# Editing a minibinder against an Anaerobiospirillum DUF493 protein

The surface this binder covers on the DUF493 domain-containing protein from Anaerobiospirillum runs across a set of beta strands and onto the neighbouring helices and loops. The strands mix charged and polar side chains with exposed hydrophobic ones, while the helices offer a mostly nonpolar patch. Every structure and binding effect described here is computed, not measured.

Target sequence: MPLQYKFNEVLDFPCDQHLRIIVLTEDSQPQRLIDNINELMPESTDVDSIIDSKLSANGKYTSYNLRVRFQSAEQMEMLYRELPKQDFVKHLL

Starting binder, 93 residues: HLNLKKIRKIFIIIVFIMKNKKYSDSKIVKEIYYLLDKLDKIFKKEEKKELTDKEEKEAYRLFFRLKNLLVELEEENGDTSSDDIYDEFFENQ

A model of the two together, with the target as the first chain:
């Protein structure tokens, strides 16, 4: 069985992670991204910290850098599993 | 979505970033190269046979440490240009 989402075996919680999230530029509303994260992690401490955003070289994608505090491995696993399922989210790094 | 295949792609991107940006030698830079070397050995082993559970977990630990160190290095140097490199590697042309 794969161990892809057992983050408590590889990280200590709570922890801060830098997330790099790549979205389609036509859907690049930062509040939409924050709202989706808050829906998945209603008890997260702070996702207001968009460090920066940048267009890709061809302008098709927008990259957001966020700092997120994860309270538990389960919370982080849920975000990494569920956020990329949103149609506007291309990659979560 | 986060799996060994994705970690391998991100490893390649980080190697490319470090070779092209030529950051000044520092404790963070030395640590990044150390972690890259360890992860390279794991992926070379994977080319020959399946990784054990322990080796897979180690690849995840190295990945998260590398990711956070790279963002710290970029912040210390005022560098936001690696987002373009990530976008290029994840876009299909």

The binder mainly uses two helices. Helix 3 sets F64 against target F7, L11 and M76, then continues past target Q17 and H18. Helix 4 lies over the strands, from target R20 to the loop around target S56. Each round edits the template, meaning the best design so far, and is compared with it.

## Round 1: N3->Y

N3->Y leaves predicted binding about the same. In the binder's N-terminal loop, asparagine only grazes target Q4, whereas tyrosine rests against target L3. Nearby, binder L2 loses target Y80, so gains and losses may cancel. The starting design remains the template.

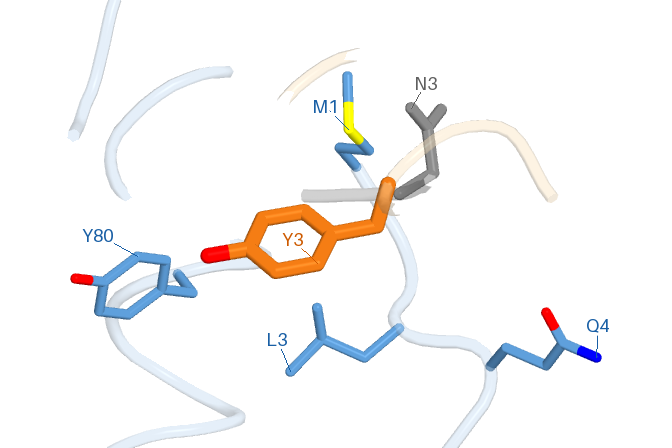
N3->Y beside target L3, Q4 and Y80, with the old side chain gray, the new one orange and target residues blue. Only one of the repeated predictions is pictured each time, with dashes for its possible hydrogen bonds; the text counts only contacts that most of the models share.

## Round 2: E74->F/S81->D

The predicted effect of E74->F/S81->D is neutral. Phenylalanine removes the salt bridge from helix 3 to target R20, and neither new side chain finds a steady partner. On helix 4, binder D83 gains a salt bridge to target K54, which may compensate. Neither edit is kept.

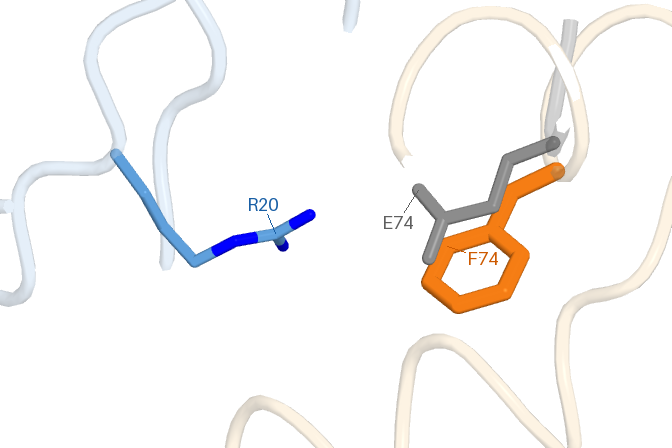
E74->F beside target R20.

## Round 3: F90->H/E91->F

F90->H/E91->F is predicted to diminish binding. At the end of the template's helix 4, F90 lies against target H91 and L93, while E91 hydrogen-bonds to target S56 and N58. The variant cannot be placed reliably, so its contacts are unknown. Reversing the hydrophobic and polar positions plausibly mismatches both sites, and the pair is dropped.

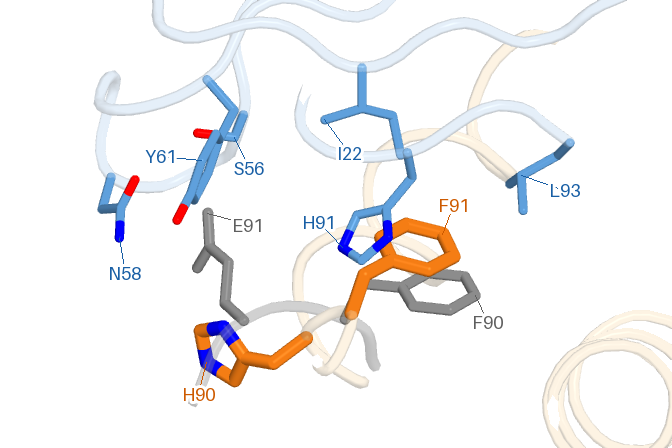
F90->H/E91->F laid onto the earlier design's pose, near target S56, N58, H91 and L93.

## Round 4: E75->D

With E75->D, the design is about as likely to bind as before, by the model. Aspartate keeps the charge on helix 3 but is one carbon shorter, and the salt bridge to target R67 disappears. That pairing apparently contributes little here. The template keeps E75.

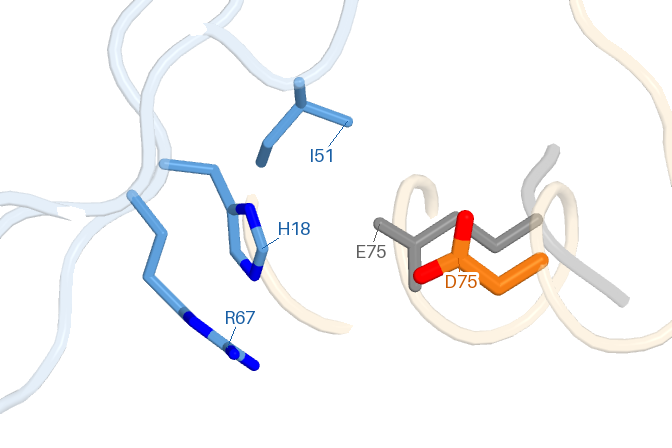
E75->D near target H18, I51 and R67.

## Round 5: Y33->N/V71->H

Y33->N/V71->H is predicted to boost binding. On helix 3, valine simply touches target H18, while histidine keeps that contact and adds a hydrogen bond through its polar ring. Binder position 33, on helix 2, has no steady target contact in either form. The new bond is the more visible explanation, though the edits are not tested apart. Both enter the template.

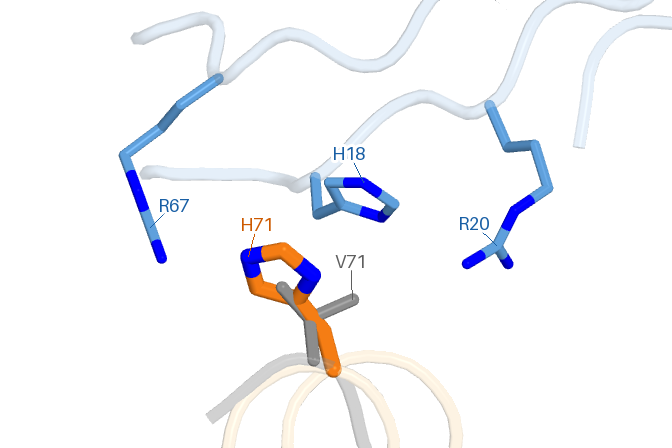
V71->H near target H18, R20 and R67.

## Round 6: K67->N/D87->L

For K67->N/D87->L, the predicted effect is positive. Asparagine on helix 3 preserves lysine's hydrogen bond to the backbone of target H18 but gives up target L93. On helix 4, aspartate touches only target S56, whereas leucine also reaches target I22 and S63.

Covering an exposed isoleucine probably suits leucine better than a carboxylate, which is costly to shield from water, but either edit could contribute. Both are carried forward, even though binder H71 loses its recently gained hydrogen bond.

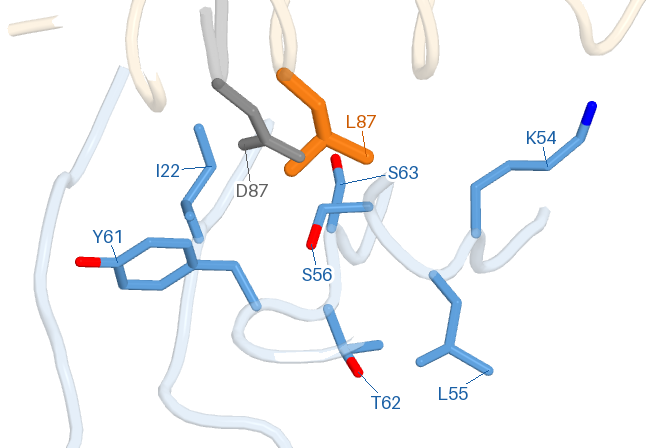
D87->L among target I22, S56, Y61 and S63.

## Round 7: L70->M/F90->D

L70->M/F90->D is predicted to diminish binding sharply. Binder position 70, on helix 3, makes no steady target contact before or after. Binder F90 now covers target I22, H91 and L93; aspartate stays by the first two and hydrogen-bonds to the histidine, but loses the leucine. A small charged group is likely a poor substitute for a broad nonpolar ring, even with an added bond. The template stands.

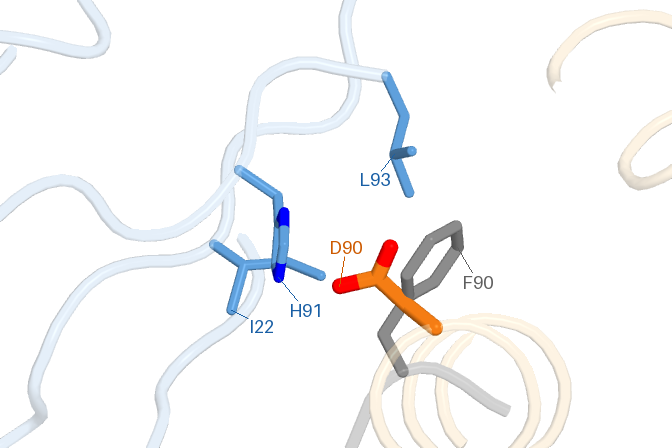
F90->D beside target I22, H91 and L93.

## Round 8: F64->L/E91->D

F64->L/E91->D makes the design less likely to bind, by the model. Binder F64 spans target F7, V10, L11 and M76, of which leucine retains only L11. At binder position 91, aspartate loses the hydrogen bond to target N58 and only brushes target Y61. Both shorter side chains surrender contacts, so either may be responsible, and the pair is set aside.

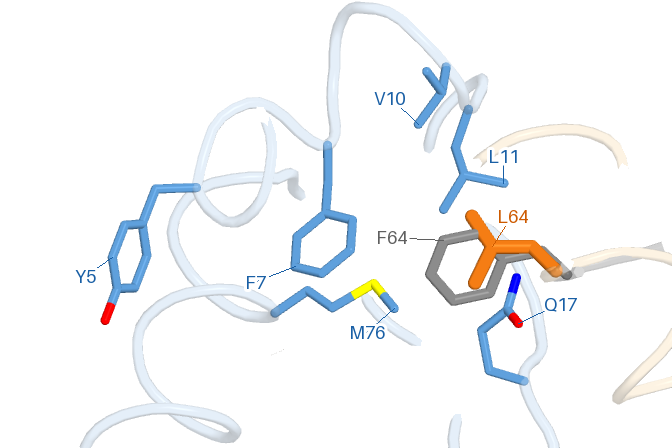
F64->L facing target F7, V10, L11 and M76.

## Round 9: I10->V

The single edit I10->V is predicted to boost binding. Both side chains meet target L93 from helix 1, so the direct contact does not explain the gain. With valine, however, binder L2 and I7 also reach that leucine, and binder H1 forms a backbone-to-backbone hydrogen bond with target Y80. Trimming one carbon may let the N-terminal region settle closer. Valine joins the template.

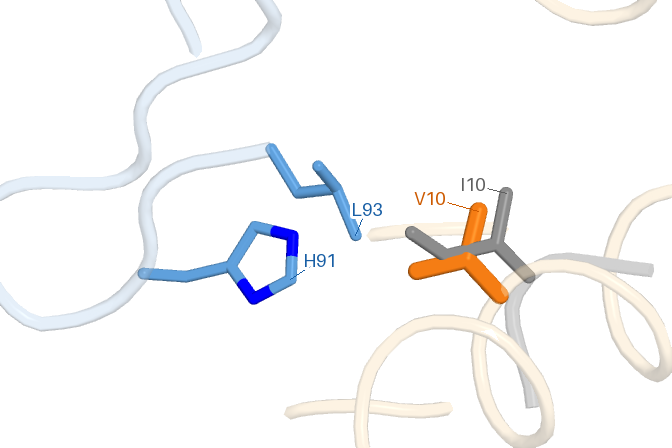
I10->V near target H91 and L93.

## Round 10: F63->W

The predicted effect of F63->W is negative. Phenylalanine on helix 3 sits against target L93, but the larger tryptophan hardly reaches it. Binder L2, I7 and V10 all lose that same leucine, although binder K6 and F90 pick it up. The bulky indole seems to disturb the nonpolar cluster around the target's last residue, and F63 stays.

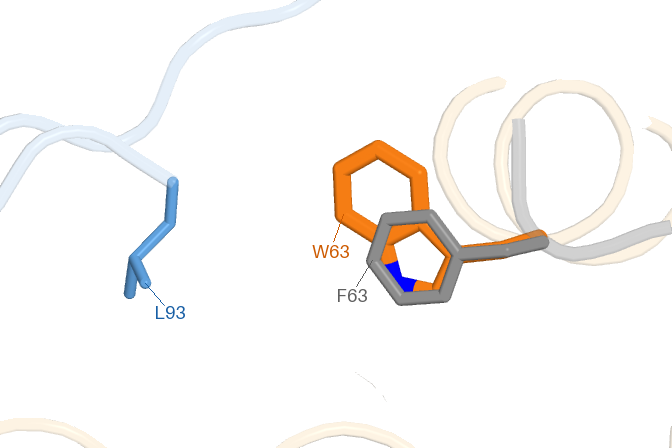
F63->W beside target L93.

## Round 11: E74->A/L87->Q

By the model, E74->A/L87->Q leaves the design less likely to bind. Alanine removes the salt bridge to target R20. Glutamine hydrogen-bonds to target S63 and the backbone of target K54 and S56, but lacks leucine's contact with target I22. Since losing the same salt bridge is tolerated in round 2, the missing hydrophobic contact is the likelier cause. Neither edit is retained.

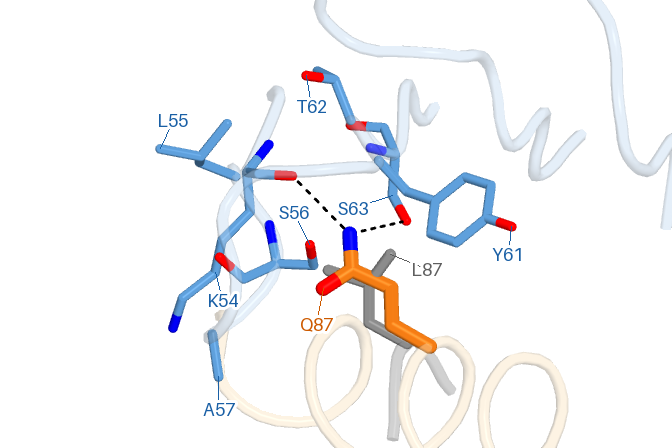
L87->Q near target K54, S56 and S63.

## Round 12: H1->W/L87->Q

H1->W/L87->Q is predicted to diminish binding. At the binder's N-terminus, histidine touches target R81 and shares a backbone hydrogen bond with target Y80; tryptophan merely skims target Y80 and P84. Glutamine again trades target I22 for hydrogen bonds. Two setbacks sharing L87->Q suggest that leucine suits this site better, although neither isolates the edit. The template is unchanged.

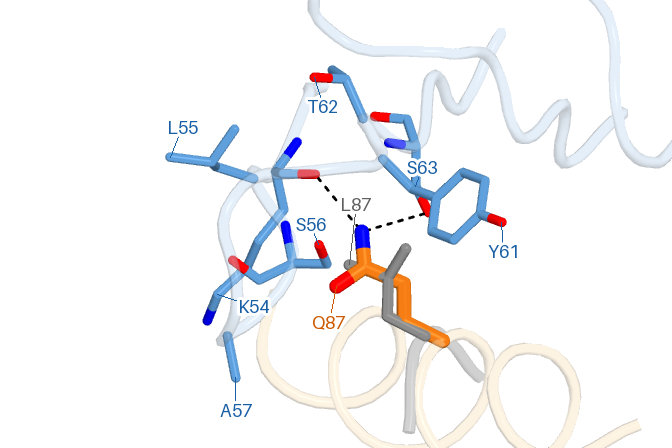
L87->Q with target K54, S56, Y61 and S63.

## Round 13: K6->Q/Y60->D

K6->Q/Y60->D has a negative predicted effect. Glutamine on helix 1 replaces a glancing contact with target L93 by a hydrogen bond to target H91. On helix 3, tyrosine leans on target V10, whereas aspartate bonds to target Y5 instead. The new polar contacts may not repay the lost aromatic cover, and binder H1 also loses its hold on target Y80 and R81. Both edits are discarded.

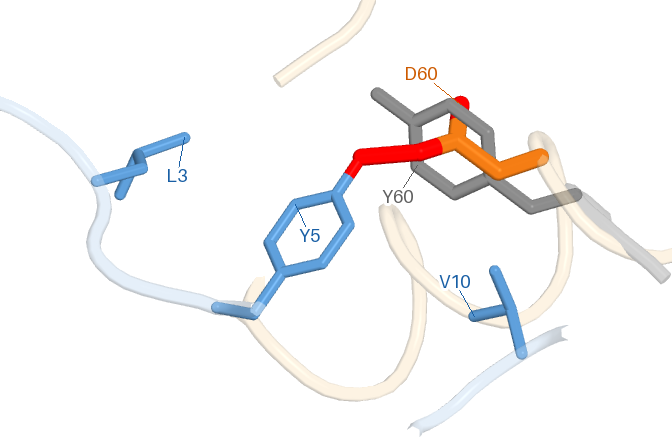
Y60->D near target L3, Y5 and V10.

## Round 14: F64->L/F90->E

With F64->L/F90->E, the design is far less likely to bind, by the model. Leucine keeps target F7 and L11 but falls short of target M76. Glutamate remains beside target I22, Y61 and H91 and bonds to the histidine, while losing target K90. As in round 7, a large drop accompanies a carboxylate at binder position 90, suggesting a penalty for putting charge on this patch. The template keeps both phenylalanines.

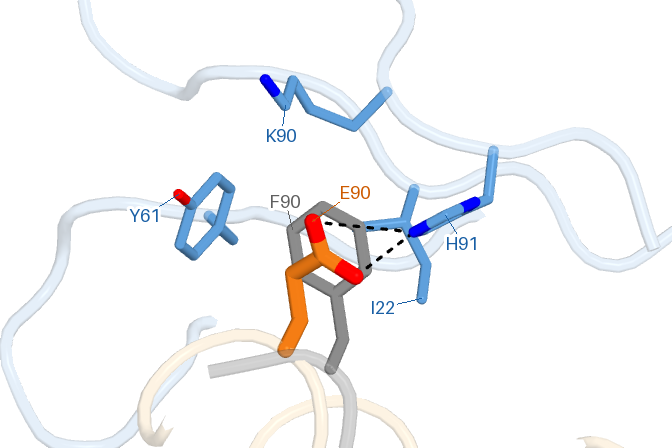
F90->E among target I22, Y61, K90 and H91.

## Round 15: V10->H/E74->W/L87->E/F90->K

The predicted effect of V10->H/E74->W/L87->E/F90->K is strongly negative. In the template, binder V10 meets target L93, binder E74 pairs with target R20, and binder L87 and F90 share target I22. No dependable arrangement emerges for the variant. Making three hydrophobic contact residues polar or charged is a plausible cause, but their shares cannot be separated. None of the four edits is kept.

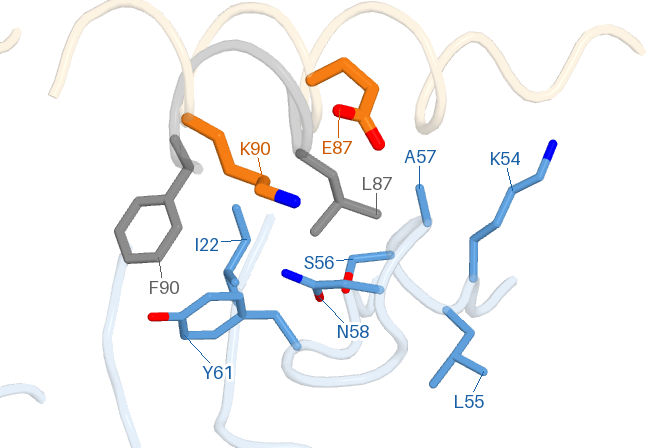
L87->E/F90->K laid onto the earlier design's pose, near target I22, K54, S56 and Y61.

## Round 16: N3->S/D83->T

N3->S/D83->T is predicted to leave binding essentially unchanged. Serine loses a faint contact with target P2. Binder D83 forms a salt bridge with target R20 but also sits near the like charge of target D52, whereas neutral threonine hydrogen-bonds to both. Removing an attraction and a repulsion together may roughly balance out. The template stays as it is.

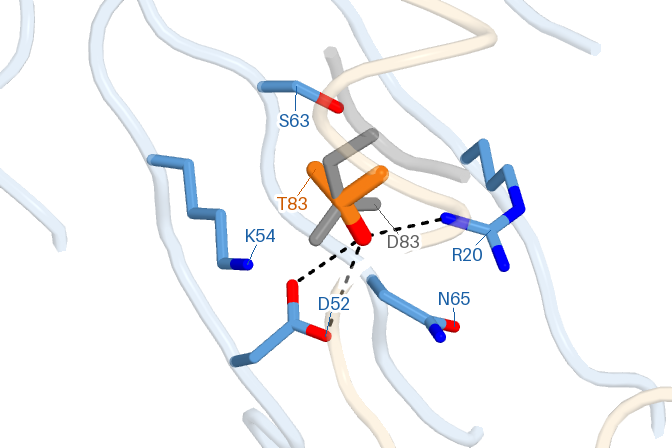
D83->T among target R20, D52, K54 and N65.

## Round 17: T80->S/D83->T/D84->M/E91->D

T80->S/D83->T/D84->M/E91->D, all on helix 4, is predicted to boost binding. Serine gives up binder T80's contact with target D52 and its hydrogen bonds to target K54, but still touches the lysine. Methionine also lies along that lysine, without the former salt bridge. Binder T83 hydrogen-bonds to target R20 and N65 and no longer brings a negative charge near target D52.

Binder D91 keeps glutamate's bonds to target S56 and N58, leaves target Y61, and adds bonds to the backbone of target A57 and N58. A closer fit to this loop and less crowded negative charge may both help. However, D83->T appears earlier in a neutral pair and E91->D in an unfavorable one, so the benefit may depend on context. All four edits are kept.

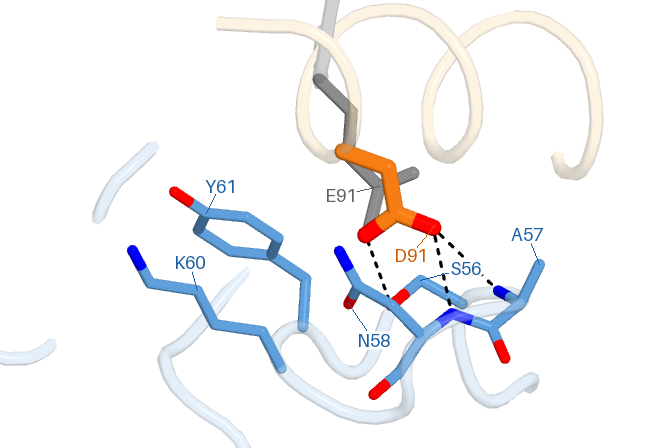
E91->D beside target S56, A57, N58 and Y61.

## The resulting design

The best design overall comes from round 17 and carries I10->V/Y33->N/K67->N/V71->H/T80->S/D83->T/D84->M/D87->L/E91->D. By the model, it is far more likely to bind than the starting design, and its interface is predicted with confidence.

Final sequence: HLNLKKIRKVFIIIVFIMKNKKYSDSKIVKEINYLLDKLDKIFKKEEKKELTDKEEKEAYRLFFRLNNLLHELEEENGDSSSTMIYLEFFDNQ

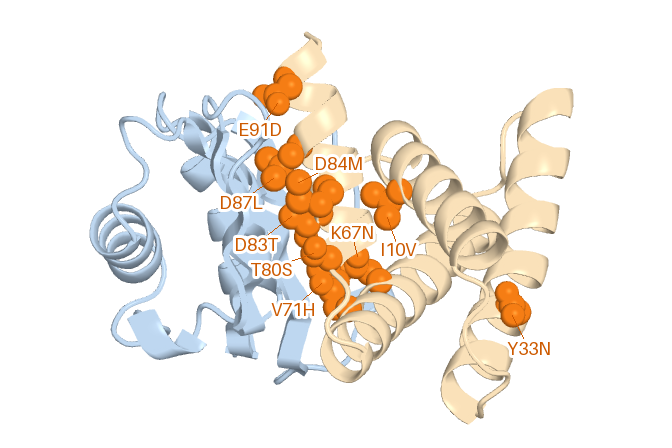
The whole final complex, with the target pale blue, the binder pale orange and side chains that differ from the start as orange spheres.

## What this target wants from a binder

The predictions favor hydrophobic cover in three places. Binder L87 and F90 lie over the strands around target I22 and Y61. Aromatic residues at binder positions 60 and 64 cover the helical patch of target F7, V10, L11 and M76. Binder L2, V10 and F63 gather around target L93, where single edits point to the importance of size: valine is preferred to isoleucine at 10, and phenylalanine to tryptophan at 63.

Around those patches, the favored design uses compact polar side chains: binder N67, N68 and H71 by target H18, neutral binder T83 by target R20, and binder D91 at the loop holding target S56 and N58. The edits among these arrive in groups, so their individual worth is less certain. The salt bridges from binder E74 and E75 seem to matter little.

The predictions argue most strongly against charge at binder position 90. They also disfavor variants with glutamine at 87, leucine at 64 or aspartate at 60. On this surface, designs that buy hydrogen bonds by giving up the main hydrophobic contacts are repeatedly predicted to bind less well.